# Reworking an antibody Fv against a pyridoxamine 5'-phosphate oxidase family protein

The starting design was a 231-residue antibody Fv, modelled across a helix, a strand and nearby loops of a pyridoxamine 5'-phosphate oxidase family protein from Intrasporangiaceae. All structures and effects on binding here are a prediction model's plausible guesses, not measurements.

Target: MSVKVELSELGEAMGHHDYAFLVCLGEERPHVLGVRPRLDGDRLLVDRIGSTATRLVGEHRGVTFVFPPREAGDRSLLVDGTVTDIGDGELVVTPEGAVLHRPA

Starting design: VH: EVQLVQSGAEVKKPGASVKVSCKASGYTFTDYAIHWVRQAPGQGLEWIGGIAPKTGLLFYRRKFQGRVTMTADTSTSTVYMELSSLRSEDTAVYYCARLVNYKSFEAYWGQGTLVTVSS VL: DVQVTQSPSSLSASVGDRVTITCRSSESLKDEDGDDLLSWYLHKPGKAPQLLIYEASNRASGVPDRFSGSGSGTDFTLTISSLQPEDFATYYCQQYTYQPSTFGQGTKVEIK

This is the structural model for those sequences.
Amino acid sequence: MSVKVELSELGEAMGHHDYAFLVCLGEERPHVLGVRPRLDGDRLLVDRIGSTATRLVGEHRGVTFVFPPREAGDRSLLVDGTVTDIGDGELVVTPEGAVLHRPA
Amino acid sequence: EVQLVQSGAEVKKPGASVKVSCKASGYTFTDYAIHWVRQAPGQGLEWIGGIAPKTGLLFYRRKFQGRVTMTADTSTSTVYMELSSLRSEDTAVYYCARLVNYKSFEAYWGQGTLVTVSS
Amino acid sequence: DVQVTQSPSSLSASVGDRVTITCRSSESLKDEDGDDLLSWYLHKPGKAPQLLIYEASNRASGVPDRFSGSGSGTDFTLTISSLQPEDFATYYCQQYTYQPSTFGQGTKVEIK
């Protein structure tokens, strides 16, 4: 069951999580990498992305961040967004939606 | 046959802009990123950035941020790089290239475009 | 930025000599699959760069057998087993594991 998180509250929601997985569309399977995104204004920033992620987001700019819960029973934070550019390996993502999610 | 054909040499004054074109043929244009690499006189190769034509996504060196713009026109299979606020240090041969990546093991380069920035 | 540094900056050699050029990276160039994403290029004045080696050790199509690449992680070598007249050029390594991709400063191979 998912609870919507307003984008204006994204910073507070992210404060309950330590890290995330960035999920990009892959050719046969999703490409997933562990990241520590930070919020700067209304943008999510991810440092030090590699050439694989760069190519995949060049083919499809939609990505999802999955922030695992700190404790069992807490919710995950899922954030969908669109990659806008990459400068010196820093991925810039515009968030488009966020939810708190609990396993079925 | 894969070819990348660039526009001709340019002479510019400091503070101006230059726009270099790179027309691709011989492959599916939207399947591969186009990169830009320059070589200033007496210097090595310097990667500037690139564009993924399928989505228009830009990736570049932060030192060029705010001065470099790249666009892709899929109807003509052409990439453009525009460099603004030119300085004498920007004098170089500019290459477009389709470079290797983790999945593609071929590289193709344009013939180069000399951009000269002088007062 | 991940820096790659070549050694030497220049060398003089004769036709038939064995030439070795090194490239050292400030960080490991292995990707998630364990592949070293380092390439070697040959560049002559007035011509576009030519790919010689990709993934540290794989010869590009049409590249003569005298060119070989080796190394892993942070230390890489390009070897020309018997230098030919057409091999006098500047050689560059390039890492493409990380954004931004970076080139070494180049190694100029000159005729003795």

Numbering is sequential along each chain. The heavy-chain CDR-H2 loop covered target G58, while heavy-chain L58 and Y60 made backbone hydrogen bonds along target I86 to D88. CDR-H3 reached target T52 and R55, and the light chain met target H31, R48, S51, T54 and D88.

## Heavy-chain F59Y and light-chain Q99Y

Heavy-chain F59Y with light-chain Q99Y was far inferior to the start by the score. F59 had rested against target I86, and Q99 against target T54. The variant could not be placed reliably, so neither tyrosine could be singled out. The start remained the incumbent, the best design so far.

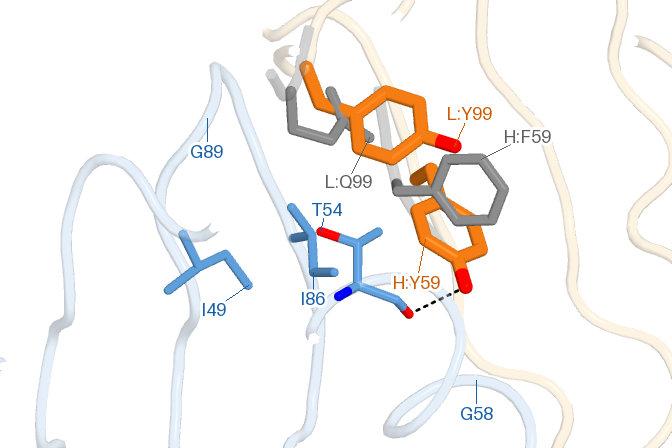
Heavy-chain F59Y and light-chain Q99Y, with old side chains gray, new ones orange, and target I49, T54, G58, I86 and G89 blue. Here and below, any dashes link polar atoms that lie close in one sampled model; some don't hold up in repeat predictions, and the text doesn't count them.

## Heavy-chain Y102K and light-chain D35K

Pairing heavy-chain Y102K with light-chain D35K proved superior by the score, and both were carried forward. Y102 had contacted target T52 and hydrogen-bonded to target R55, whereas the lysine only grazed T52. Light-chain position 35 had no steady contact before or after. The benefit may have been indirect: heavy-chain Y60 and N101 gained packing against target I86 and R55, respectively, and light-chain E32 bonded to target T52.

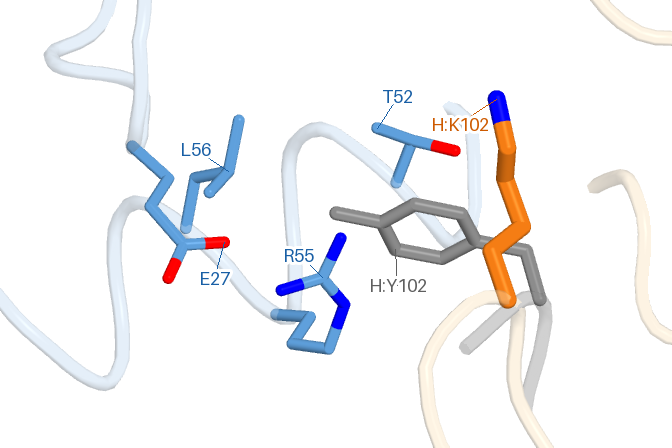
Heavy-chain Y102K near target E27, T52, R55 and L56.

## Light-chain P100Y

By the score, light-chain P100Y was inferior to the new incumbent. The proline had lain against target D88, and the tyrosine also reached target G89. However, heavy-chain A52 and T55 lost their packing against target G58, suggesting that the larger ring shifted the Fv.

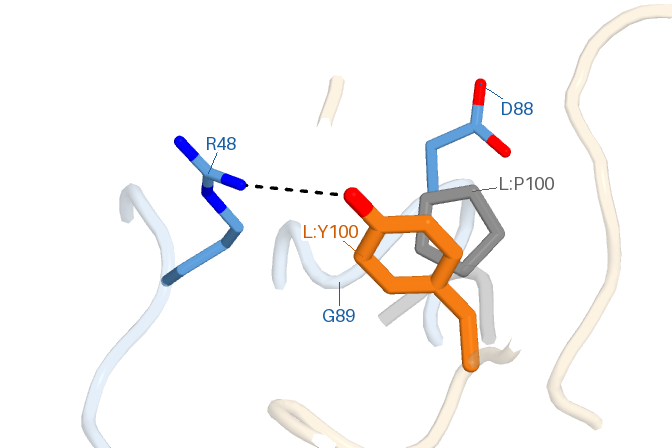
Light-chain P100Y near target R48, D88 and G89, with the old binder overlaid on the new pose.

## Heavy-chain L58V and light-chain T97N

The variant carrying heavy-chain L58V and light-chain T97N was far inferior by the score. N97 kept the backbone hydrogen bond to target S51, but V58 lost the one to target I86, and heavy-chain Y60 lost packing along target D85 to G87. Disturbed backbone pairing is a plausible cause, although neither substitution was tested alone.

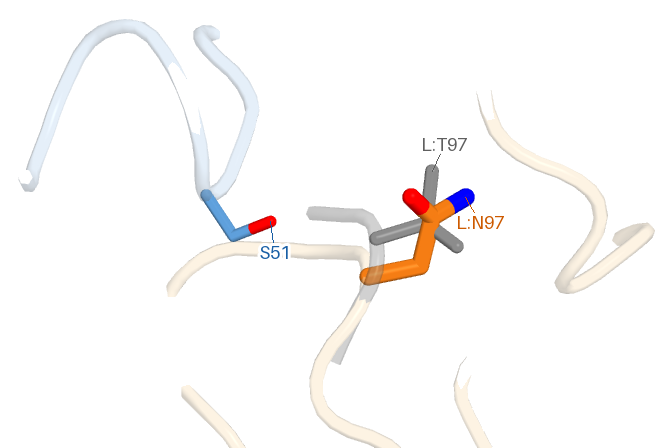
Light-chain T97N beside target S51.

## Heavy-chain F59L

Heavy-chain F59L came out far inferior by the score. In the incumbent, the phenylalanine spanned target T54 and I86, while leucine reached only I86. The salt bridge from heavy-chain R61 to target D88 also disappeared. A broad, flat ring probably fills the space between helix and strand better than a smaller, branched side chain.

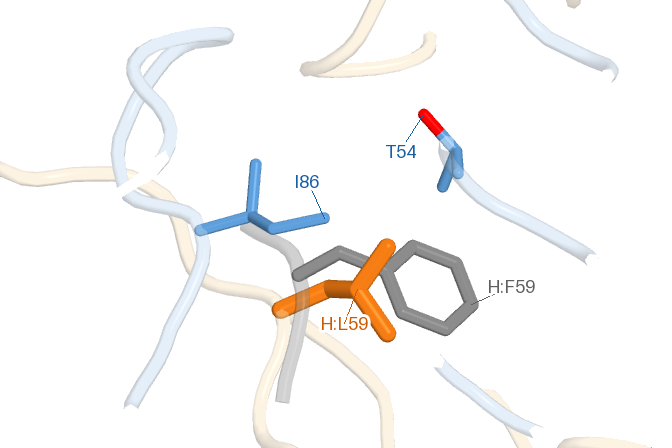
Heavy-chain F59L with target T54 and I86.

## Heavy-chain G56Y

Heavy-chain G56Y left the score about level, and the incumbent stayed. Glycine had only brushed target R61, and tyrosine hydrogen-bonded to it through the backbone. Such a bond needs no ring, so the added bulk apparently contributed little.

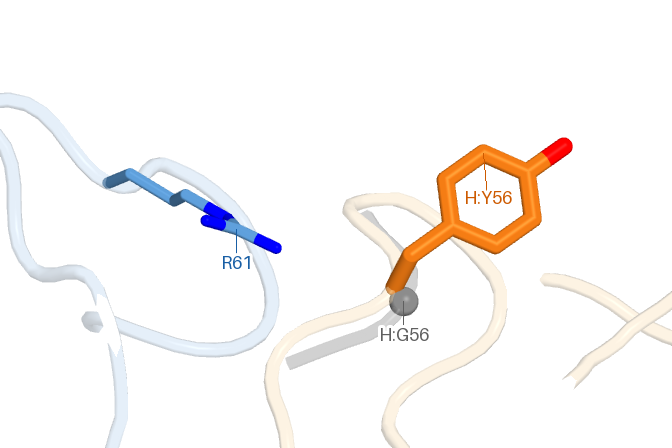
Heavy-chain G56Y beside target R61.

## Light-chain Q99Y

Alone, light-chain Q99Y roughly tied the incumbent by the score and was not kept. Glutamine had made a backbone bond with target I49 and touched target G89. Tyrosine bonded to the G89 backbone instead and leaned on target S51 and T54, apparently an even trade. This casts suspicion on heavy-chain F59Y in the first variant, although the background differed.

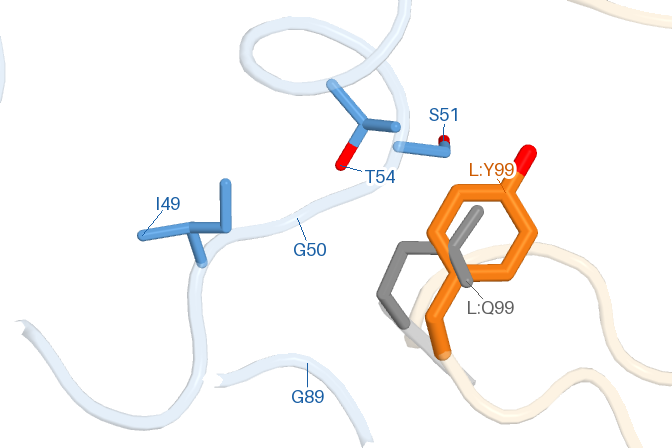
Light-chain Q99Y among target I49, G50, S51, T54 and G89.

## Heavy-chain A52T and light-chain E27G

Together, heavy-chain A52T and light-chain E27G were far inferior by the score. Threonine still met target G58, as alanine had, but glycine gave up the glutamate's salt bridge to target R48. Heavy-chain K54 also lost contact with target E59. Either the missing charge pair or crowding at the helix could have been responsible.

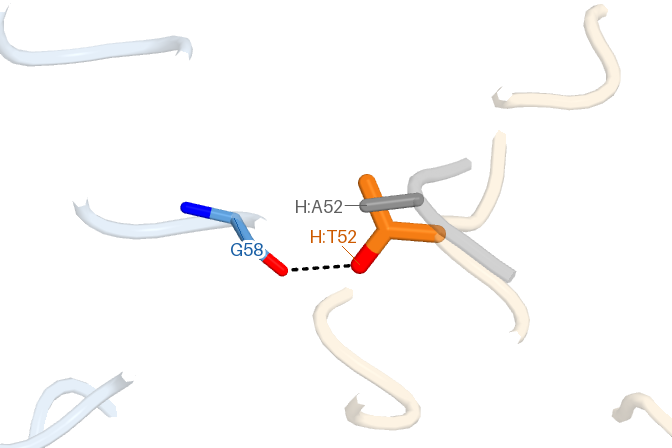
Heavy-chain A52T beside target G58.

## Heavy-chain T55F and light-chain Y98L

Combining heavy-chain T55F and light-chain Y98L gave a far inferior score. Phenylalanine kept the threonine's contacts with target E59 and R61 but lost its hydrogen bonds, including one to the target G58 backbone that a side chain without a polar group cannot make. Light-chain position 98 only skimmed the target with either residue.

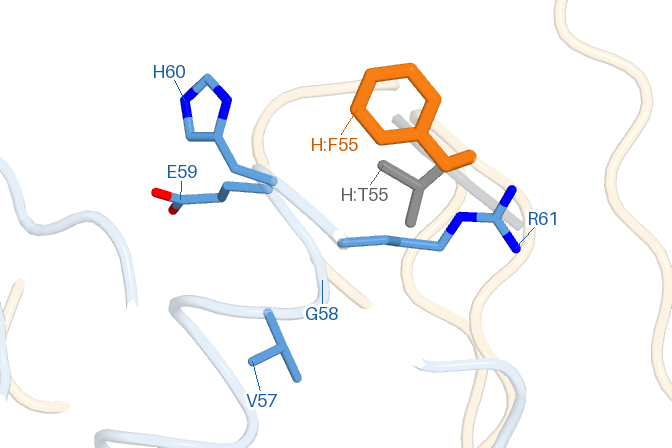
Heavy-chain T55F alongside target V57 to R61.

## Light-chain P100N

The score rated light-chain P100N far inferior. Proline had sat against target D88, but the variant had no dependable placement from which to read contacts. Proline restricts the backbone, so it may have held CDR-L3 in a suitable shape.

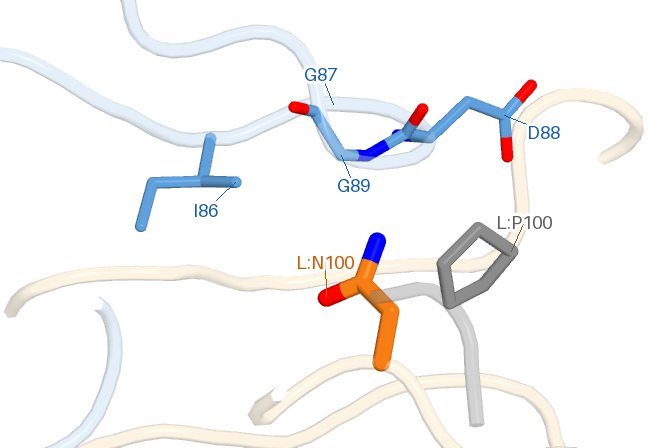
Light-chain P100N overlaid on the earlier design's pose, near target I86 to G89.

## Light-chain E32H

With light-chain E32H, the score was essentially unchanged, and the incumbent stood. Glutamate had touched target H31 and hydrogen-bonded to target T52, while histidine hardly reached either. Those contacts may have mattered little, or new ones between light-chain Q99 and target D88 may have compensated.

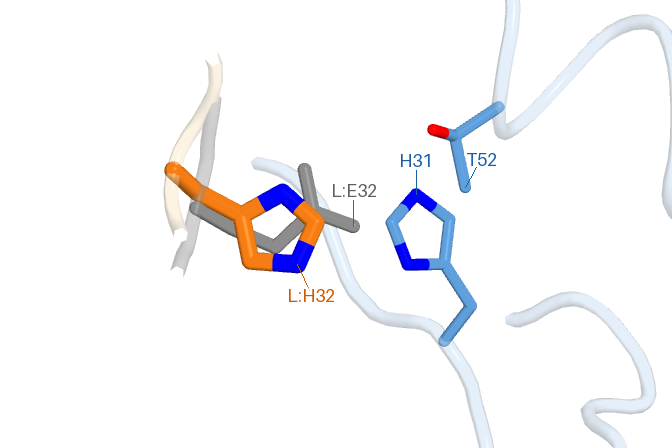
Light-chain E32H with target H31 and T52.

## Heavy-chain K102E

Heavy-chain K102E was superior by the score and joined the incumbent. Where lysine had only grazed target T52, glutamate settled against target T52 and R55 and formed a salt bridge with the arginine. Replacing a like charge with an opposite one probably explains the gain, which came despite losing the bridge from heavy-chain R61 to target D88.

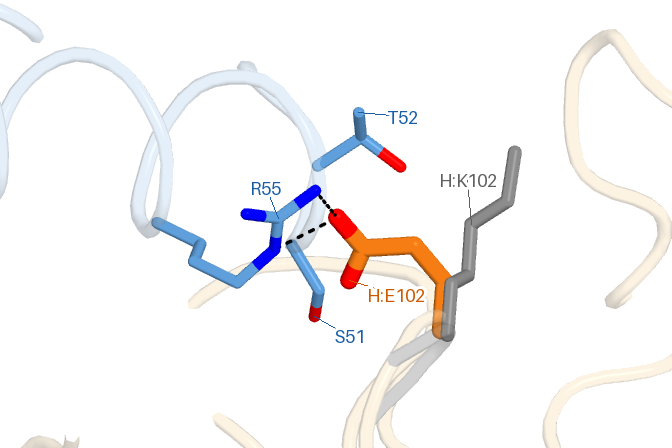
Heavy-chain K102E with target S51, T52 and R55.

## Light-chain P100K

Against this incumbent, light-chain P100K was far inferior by the score. No trustworthy pose emerged to show what replaced the proline's contact with target D88. A lysine might seem a natural partner for that aspartate, but loop shape seemingly mattered more than charge.

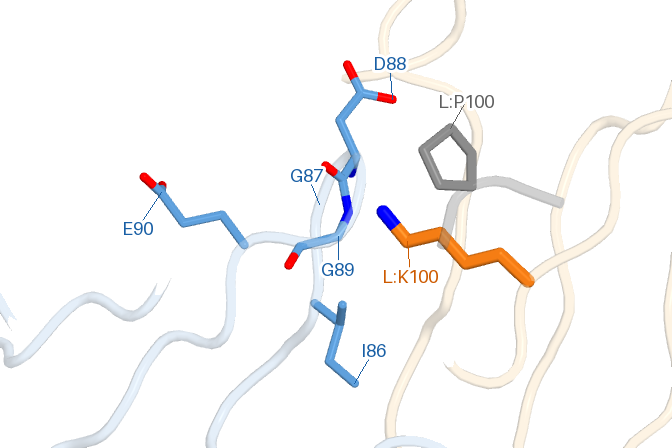
Light-chain P100K overlaid on the earlier design's pose, near target I86 to E90.

## Heavy-chain L58A and light-chain E32T

Heavy-chain L58A plus light-chain E32T also produced a far inferior score. The threonine lost the glutamate's hydrogen bond to target H31. The alanine, like valine earlier, lost the backbone bond to target I86, and heavy-chain Y60 again shed packing. Leucine may help position this stretch of backbone, though both of its replacements came with a second substitution.

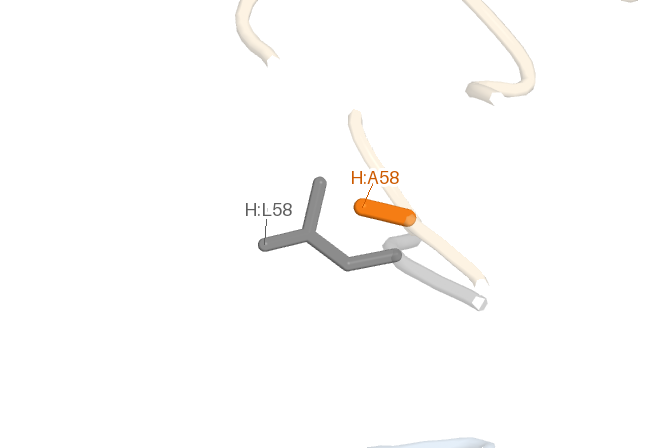
Heavy-chain L58A, with no target residue close enough to draw.

## Light-chain Y98L

Light-chain Y98L by itself was superior by the score and was kept. Tyrosine had made only glancing contact with target R48 and I49, while leucine nestled against R48, perhaps along its hydrocarbon stem. Heavy-chain E102 also gained packing and hydrogen bonds with target S51. The result implicates heavy-chain T55F in the earlier pairing, although the incumbent had since changed.

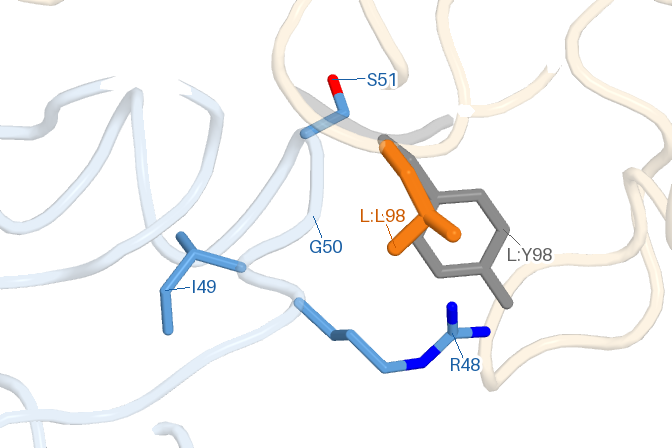
Light-chain Y98L alongside target R48 to S51.

## Heavy-chain E102R and light-chain P100E

By the score, heavy-chain E102R with light-chain P100E was far inferior. E102 had engaged target S51, T52 and R55, and P100 had touched target D88. The new pose was too uncertain to interpret, but each substitution could have brought like charges together, and the proline's constraint was gone too.

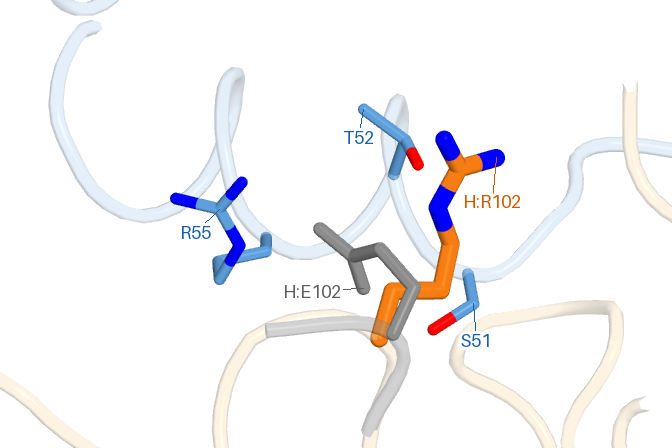
Heavy-chain E102R overlaid on the earlier design's pose, near target S51, T52 and R55.

## The resulting design and what the target wants

The best design carried heavy-chain Y102E (by way of lysine) and light-chain D35K and Y98L. It was far superior to the start by the score, with a confidently predicted interface.

Final design: VH: EVQLVQSGAEVKKPGASVKVSCKASGYTFTDYAIHWVRQAPGQGLEWIGGIAPKTGLLFYRRKFQGRVTMTADTSTSTVYMELSSLRSEDTAVYYCARLVNEKSFEAYWGQGTLVTVSS VL: DVQVTQSPSSLSASVGDRVTITCRSSESLKDEDGKDLLSWYLHKPGKAPQLLIYEASNRASGVPDRFSGSGSGTDFTLTISSLQPEDFATYYCQQYTLQPSTFGQGTKVEIK

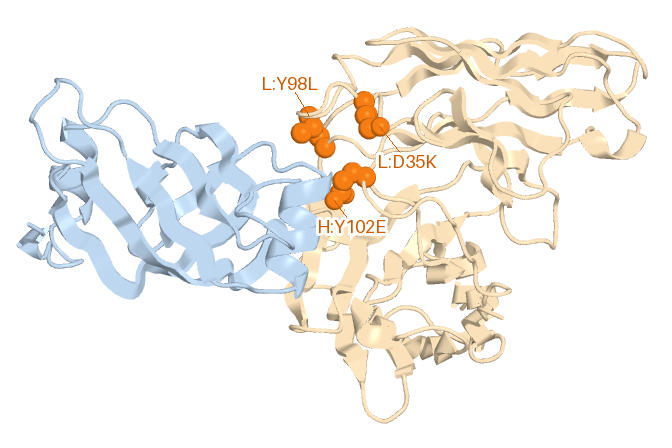
The final complex, with the target pale blue, the binder pale orange, and side chains that differ from the start as orange spheres.

The predictions favored backbone pairing with target I86 to D88 through heavy-chain L58 and Y60. Around it, they favored nonpolar heavy-chain L57 and F59 between helix and strand, and small heavy-chain A52 and T55 at target G58, the latter supplying a hydroxyl.

Charges were best matched: heavy-chain E102 to target R55, light-chain E27 to target R48, and heavy-chain R62 and K103 to target E90 and E27. In light-chain CDR-L3, leucine was preferred at 98 and proline at 100.

The predictions argued most clearly against replacing that proline or shrinking heavy-chain F59. On weaker evidence from paired substitutions, they also discouraged bulk at heavy-chain 55, a shorter side chain at heavy-chain 58, and loss of the acid at light-chain 27.